Side-chain swaps in a minibinder modelled against a bacterial DUF7336 domain

Target, a bacterial DUF7336 domain-containing protein: MRTVFLLWHARPLDGDETEDKLVGVYSSADEANAAKMRKLQFEGFRDHPDGFLVSEYEVDRDAWSEGFAAR

Starting binder, 79 residues: SKIEELIDLGEAWAIAIIEAGGEYDEEDVVESLSEYRDEILALSDEELEEIVRAELPNQDPNVIELTIEILLAFKRKAQ

The site centred on the target's β-strands, which presented Val4, Leu6, Trp8, the stretch from Leu22 to Tyr26, Tyr57 and Val59. Around them lay basic residues, including Arg2, Arg38, Lys39 and Arg61, and a loop bearing Trp64 and Phe68. The binder laid its first helix across the strands, while its second reached Tyr26 and formed salt bridges with Lys21, Arg38 and Lys39.

All structures and effects described here came from computer prediction, and none was confirmed by experiment. Each design was made by swapping binder residues in the template, meaning the best design up to that point.

The binder bearing p.Ser32Asp was predicted to underperform the template. Ser32, in the second helix, had rested against the target's Tyr26, and with aspartate there the complex could not be modelled reliably. A carboxylate is costly to strip of water and may have been ill suited to so close an approach.

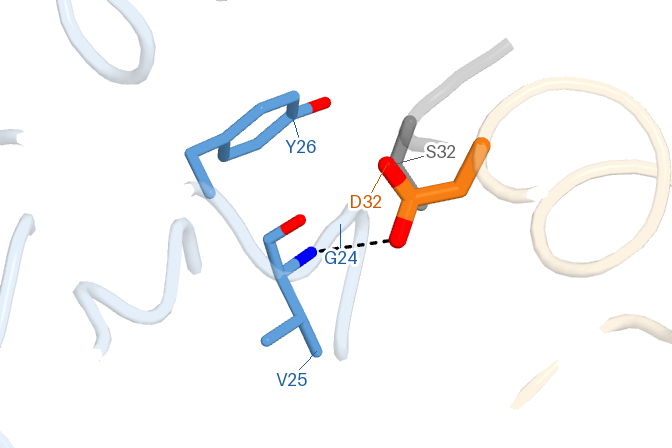
The p.Ser32Asp swap, with the old side chain in gray, the new one in orange and target Gly24, Val25 and Tyr26 in blue. Dashes in these pictures mark polar contacts in a single prediction; a bond that most other predictions lack is treated as absent in the text.

Versus the template, p.Ala12Asp with p.Ser32Phe was predicted to bind far worse. Ala12, in the first helix, had touched the target's Tyr57, and the new design found no dependable placement. Charge on the helix's nonpolar face and bulk beside target Tyr26 were both plausible causes.

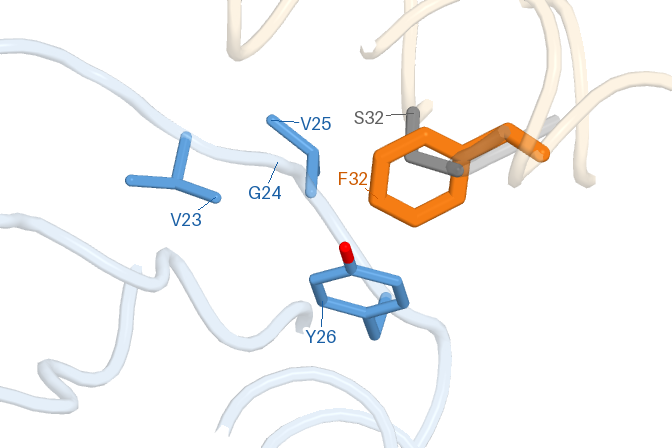
The p.Ser32Phe swap beside target Val23 to Tyr26, with the variant laid onto the earlier design's pose.

Against the target, the form with p.Ser32Phe alone was expected to perform worse than the template. Its placement was again uncertain, suggesting too little room for a ring beside target Tyr26. The milder loss implied that aspartate at binder position 12 had added harm of its own.

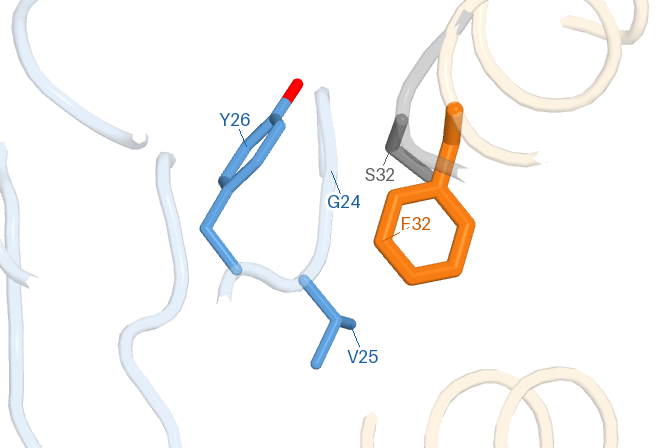
The p.Ser32Phe swap near target Gly24, Val25 and Tyr26.

The binder bearing p.Asp8Tyr and p.Asn58Met performed like the template in the prediction. In the first helix, Asp8 had lain against target Val59, whereas tyrosine only grazed Met1 and Arg2. The loop residue Asn58 had brushed target Trp64, and methionine made no lasting contact. Neither larger side chain found a surface to settle on.

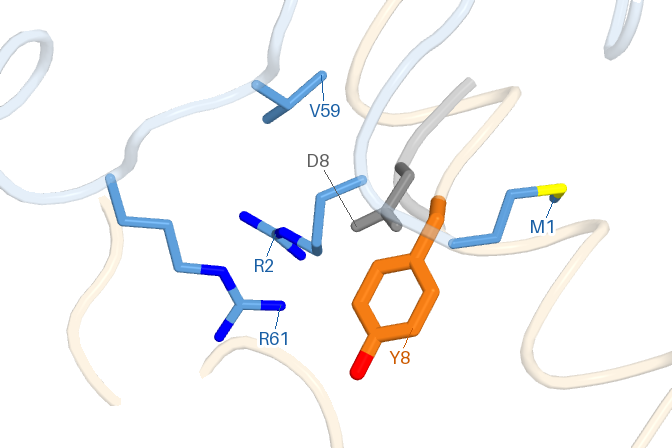
The p.Asp8Tyr swap among target Met1, Arg2, Val59 and Arg61.

Versus the template, p.Ile15Phe with p.Ser32Trp was computed to bind far worse. Binder Ile15 and Ser32 had met target Tyr57 and Tyr26, respectively, and the doubly aromatic design yielded no trustworthy arrangement. Crowding was a reasonable inference, though the blame could not be divided.

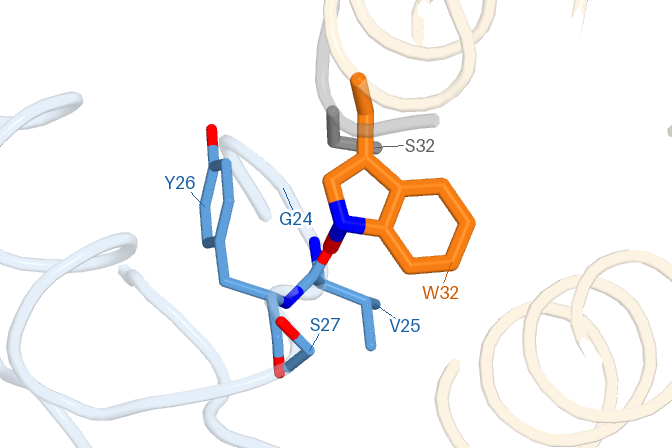
The p.Ser32Trp swap beside target Gly24 to Ser27.

The p.Leu9Val form was predicted to perform on a par with the template. From the first helix, Leu9 had reached target Val4, Val25 and Tyr26, while the shorter valine kept only Val25. In this template, a smaller nonpolar contact apparently sufficed.

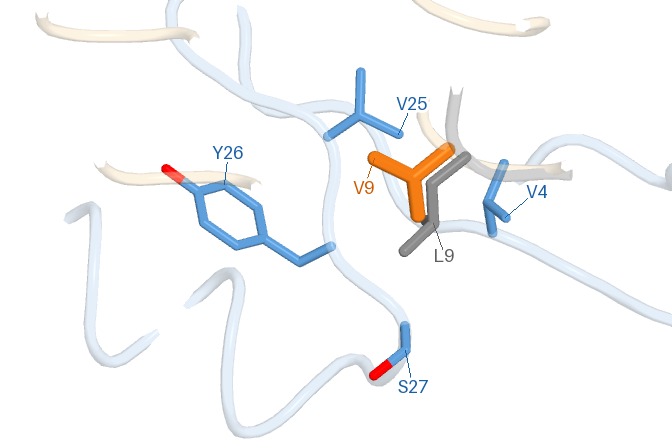
The p.Leu9Val swap with target Val4, Val25, Tyr26 and Ser27.

The binder bearing p.Glu4Lys was expected to match the template. Glu4, near the start of the first helix, had scarcely met target Arg61, and lysine put a like charge near it. The repulsion was probably softened by water at this exposed rim.

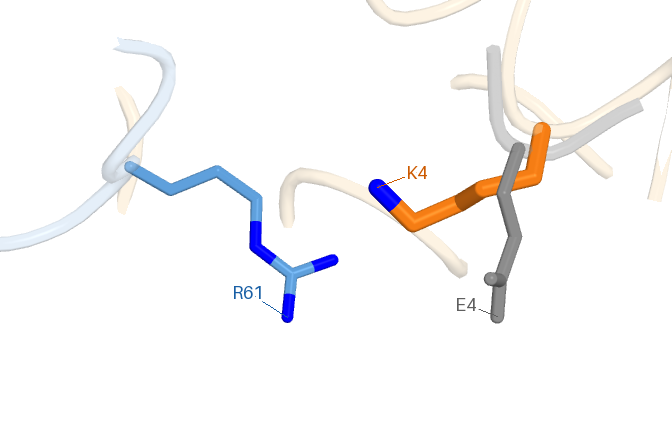
The p.Glu4Lys swap near target Arg61.

Versus the template, p.Leu9Ile with p.Val30Ala was predicted to bind about equally well. Like valine, isoleucine kept target Val25 but gave up Val4 and Tyr26. Position 30, in the binder's second helix, had no regular contact with the target before or after.

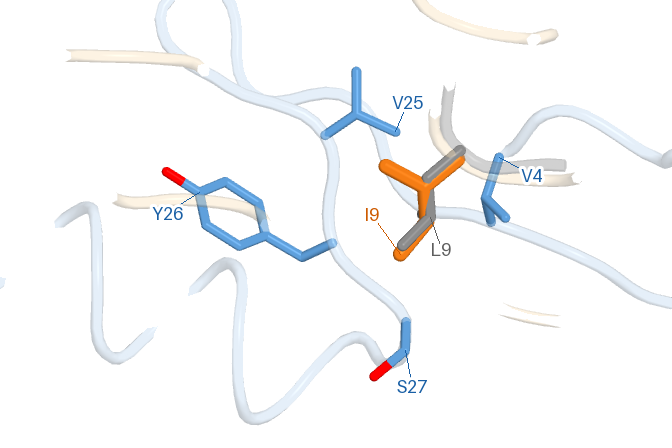
The p.Leu9Ile swap with target Val4, Val25, Tyr26 and Ser27.

The p.Asp8Trp form was modelled as performing level with the template. Tryptophan preserved the aspartate's contact with target Val59 and also leaned on Arg2. An indole can pair well with arginine, but here that may merely have made up for losing an acid in basic surroundings.

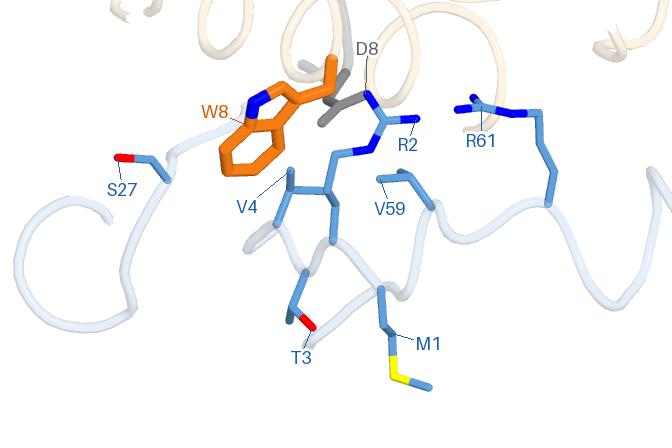
The p.Asp8Trp swap with nearby target residues, including Arg2, Val59 and Arg61.

The binder bearing p.Asp60Pro was predicted to outperform the template and took its place. The binder's Asp60, in a loop, had made no persistent contact, whereas proline lay against target Trp64. Proline stacks well on aromatic rings and stiffens loops, and either property may have helped. Elsewhere, binder Glu5 and Asp8 gained target Arg2, Ala16 shifted from target Trp8 to Leu22, and binder Glu23 no longer sat near the like charge of target Glu19.

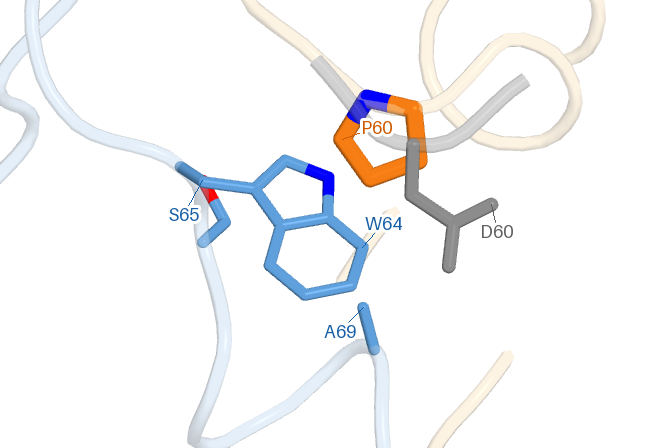
The p.Asp60Pro swap beside target Trp64, Ser65 and Ala69.

Versus this template, p.Ile7Leu was computed to bind better, and it too was carried forward. Both isomers only skimmed target Arg61, so direct contact did not explain the gain. Binder Glu11 now met target Val59, although Pro60 slipped off target Trp64. Leucine favors helices more than isoleucine does and may have steadied the first helix.

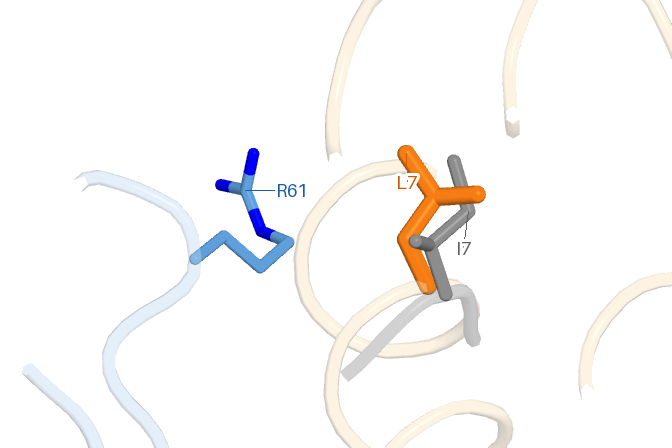
The p.Ile7Leu swap near target Arg61.

The form with p.Leu7Ile and p.Ile15Val was expected to perform far worse than the template. Position 7 still skimmed target Arg61 and Val15 still met Tyr57, but binder Glu11 lost target Val59 and Ala16 lost Leu6, despite gains elsewhere. Undoing the previous swap probably contributed, and valine's shorter reach may have too, but the shares remained unknown.

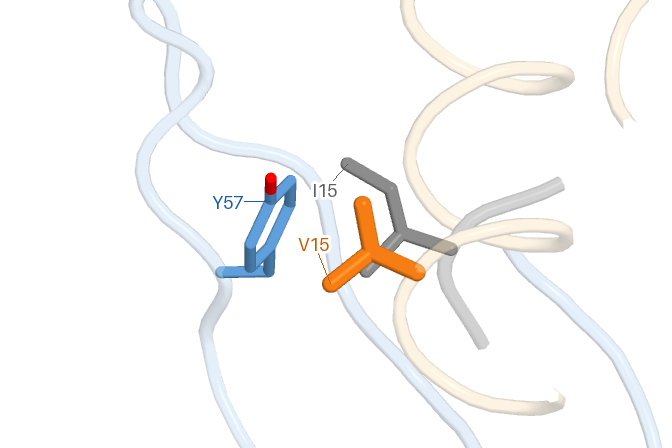
The p.Ile15Val swap against target Tyr57.

The binder bearing p.Glu11Leu and p.Glu35Asp was predicted to surpass the template and became the new one. In the first helix, Leu11 kept the glutamate's contact with target Val59 and added Arg61, whose aliphatic stem suits a nonpolar neighbor. Binder Ala12 gained target Val4, and Ile15 gained Ser65 and Phe68. The loop residue at binder position 35 remained an acid close to target Glu31. The contacts pointed toward leucine, but neither swap was tested alone.

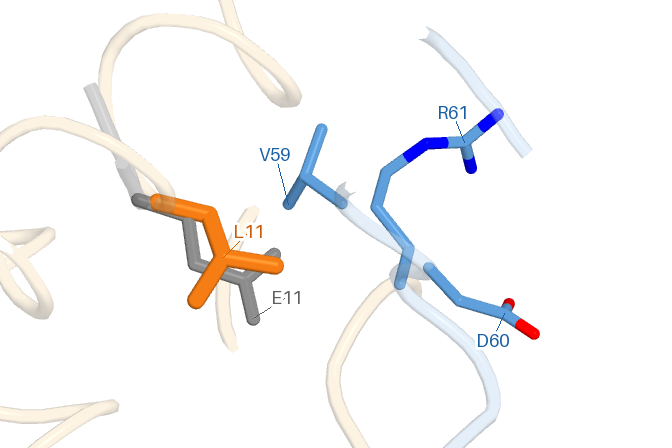
The p.Glu11Leu swap with target Val59, Asp60 and Arg61.

Versus the template, p.Leu9Ile was now predicted to bind far worse. Leucine had lain against target Val4 and Ser27, whereas isoleucine touched Val25. Binder Ala12 lost target Val4, and Ala16 traded target Leu6 and Leu22 for Trp8. Since isoleucine and valine had been tolerated earlier, the helix had probably adopted a seating that depended on leucine's shape.

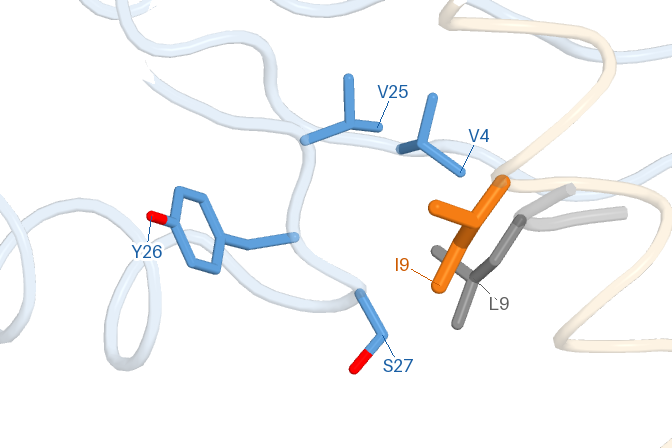
The p.Leu9Ile swap among target Val4, Val25, Tyr26 and Ser27.

The p.Ala16Val form was expected to perform on a par with the template. Valine retained alanine's contacts with target Leu6 and Leu22 and added Trp8. Along the same helix, however, Ala12, Ile15 and Ala20 lost target Val4, Tyr57 and Trp8, respectively. The extra bulk seemed to redistribute the packing without improving it.

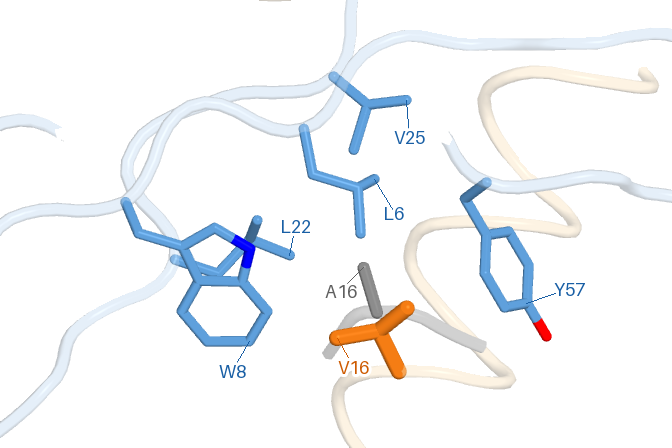
The p.Ala16Val swap with target Leu6, Trp8, Leu22, Val25 and Tyr57.

The binder bearing p.Glu5Arg and p.Leu56Phe was computed to underperform the template. Glu5, in the first helix, had rested on target Arg2, while arginine instead hydrogen-bonded to the backbone of Thr3 and Ser27. The binder's loop position 56 met target Arg61 with either side chain. Binder Leu11 lost target Val59 and Arg61, and Ile15 lost Tyr57. That lost packing may have outweighed the new bonds, whichever swap caused it.

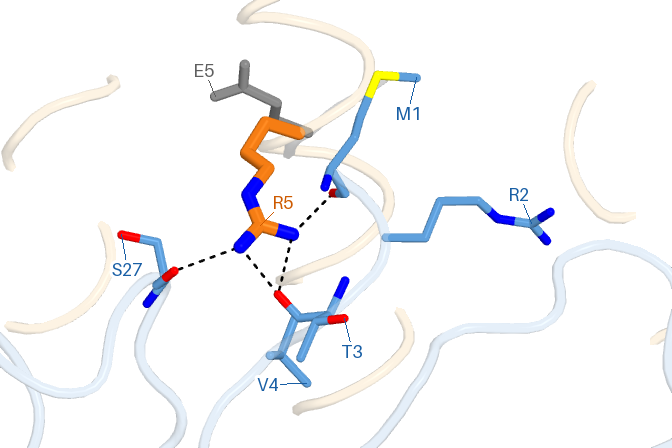
The p.Glu5Arg swap near target Met1 to Val4 and Ser27.

Versus the template, p.Trp13Phe was predicted to bind worse. Both rings, projecting from the first helix, covered target Leu22, Gly24 and Val25, but binder Ala12 lost target Val4, and binder Glu31 no longer nestled against Arg38. Glycine leaves a flat opening on a strand, which the broader indole may have filled better with the neighboring alanine in place.

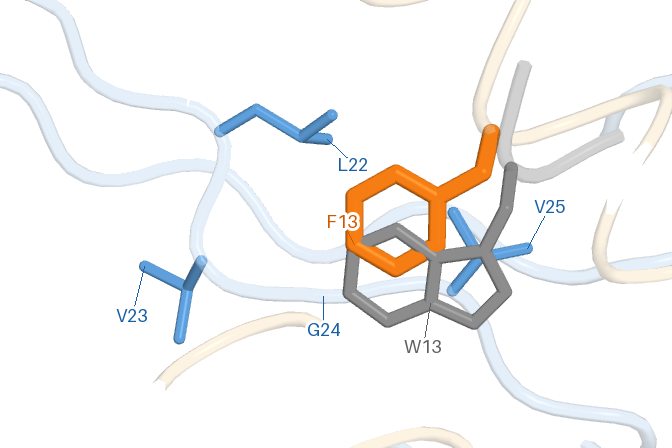
The p.Trp13Phe swap over target Leu22 to Val25.

The form with p.Ala16Val and p.Glu19Gln was expected to perform about as well as the template. Valine again added target Trp8 while binder Ile15 lost Tyr57. Glu19, farther along the helix, had leaned on target Phe68, whereas glutamine touched Gly67 and hydrogen-bonded to its backbone. As valine alone had been neutral, this exchange appeared roughly even.

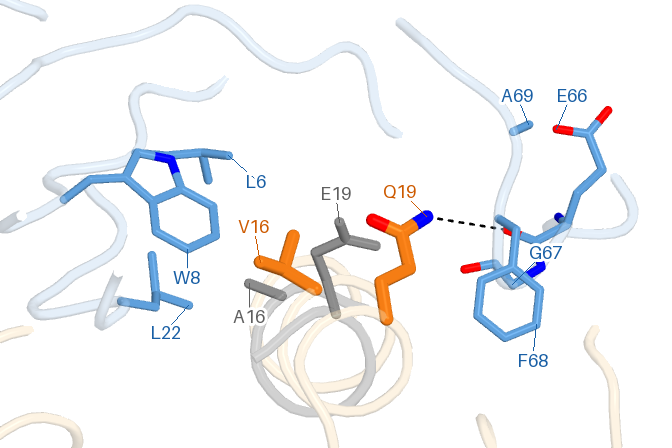
The p.Ala16Val and p.Glu19Gln swaps with target Leu6, Trp8, Leu22 and Glu66 to Ala69.

The binder bearing p.Trp13Phe and p.Ala16Val was predicted to match the template. Phenylalanine kept only target Leu22, valine met Leu6, Trp8 and Tyr57, and binder Ile17 gained target Leu22. Valine brought no gain by itself yet offset the cost of phenylalanine, perhaps because the larger residue compensated for the smaller ring one helical turn away.

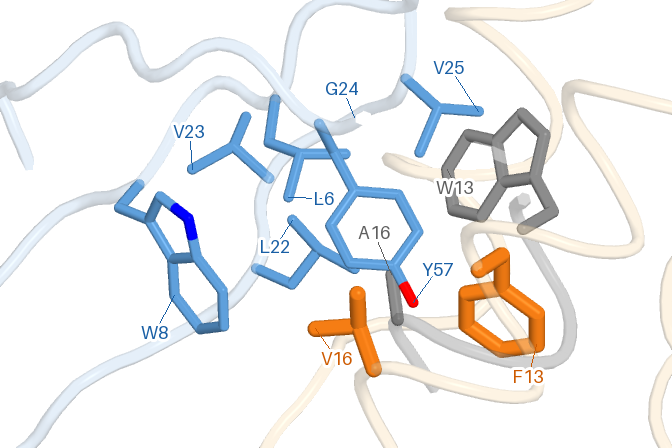
The p.Trp13Phe and p.Ala16Val swaps with target Leu6, Trp8, Leu22 to Val25 and Tyr57.

The best design overall thus carried p.Ile7Leu, p.Glu11Leu, p.Glu35Asp and p.Asp60Pro. It was predicted to bind far better than the starting binder, with a confidently modelled interface.

Final binder: SKIEELLDLGLAWAIAIIEAGGEYDEEDVVESLSDYRDEILALSDEELEEIVRAELPNQPPNVIELTIEILLAFKRKAQ

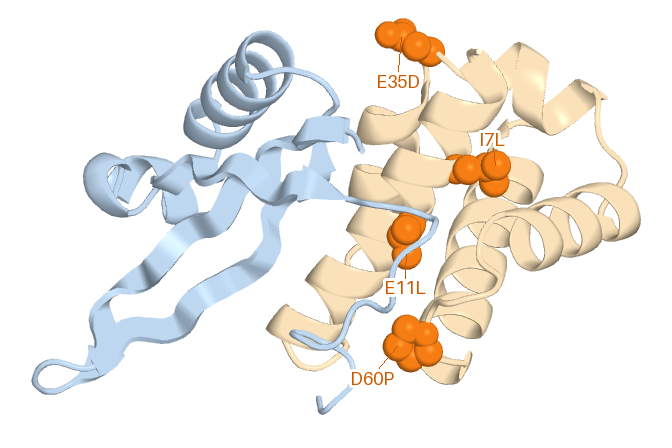
The whole final complex, with the target in pale blue, the binder in pale orange and the side chains that differ from the start as orange spheres.

The predictions favored a binder whose first helix presented a closely fitted nonpolar face to the target's strands. That meant Leu9 against target Val4 and Ser27, a small Ala12 over Val4, the broad Trp13 across Leu22, Gly24 and Val25, and Ile15 against Tyr57, Ser65 and Phe68. Binder position 16 accepted alanine or valine. Leucine was preferred at position 7, and at position 11, against target Val59 and Arg61, it was part of a favorable pair. A loop proline at binder position 60 suited target Trp64.

In the second helix, the models favored the small, neutral Ser32, which in the final complex hydrogen-bonded to the backbone of target Val25. Binder acids complemented the target's basic rim, with Asp8 facing Arg2 and Arg61, Asp28 facing Lys39, Glu31 facing Arg38 and Glu55 facing Arg61, although Asp8 had been replaceable early on.

The predictions argued against an acid or a ring at binder position 32, an acid at 12, isoleucine at 9 in the refined interface, and phenylalanine at 13 without valine at 16. Designs altering Ile15 or pairing p.Glu5Arg with p.Leu56Phe also fared poorly, though those swaps were never isolated. New contacts at the rim were seldom enough, and the models generally favored preserving the fit of the first helix as a whole.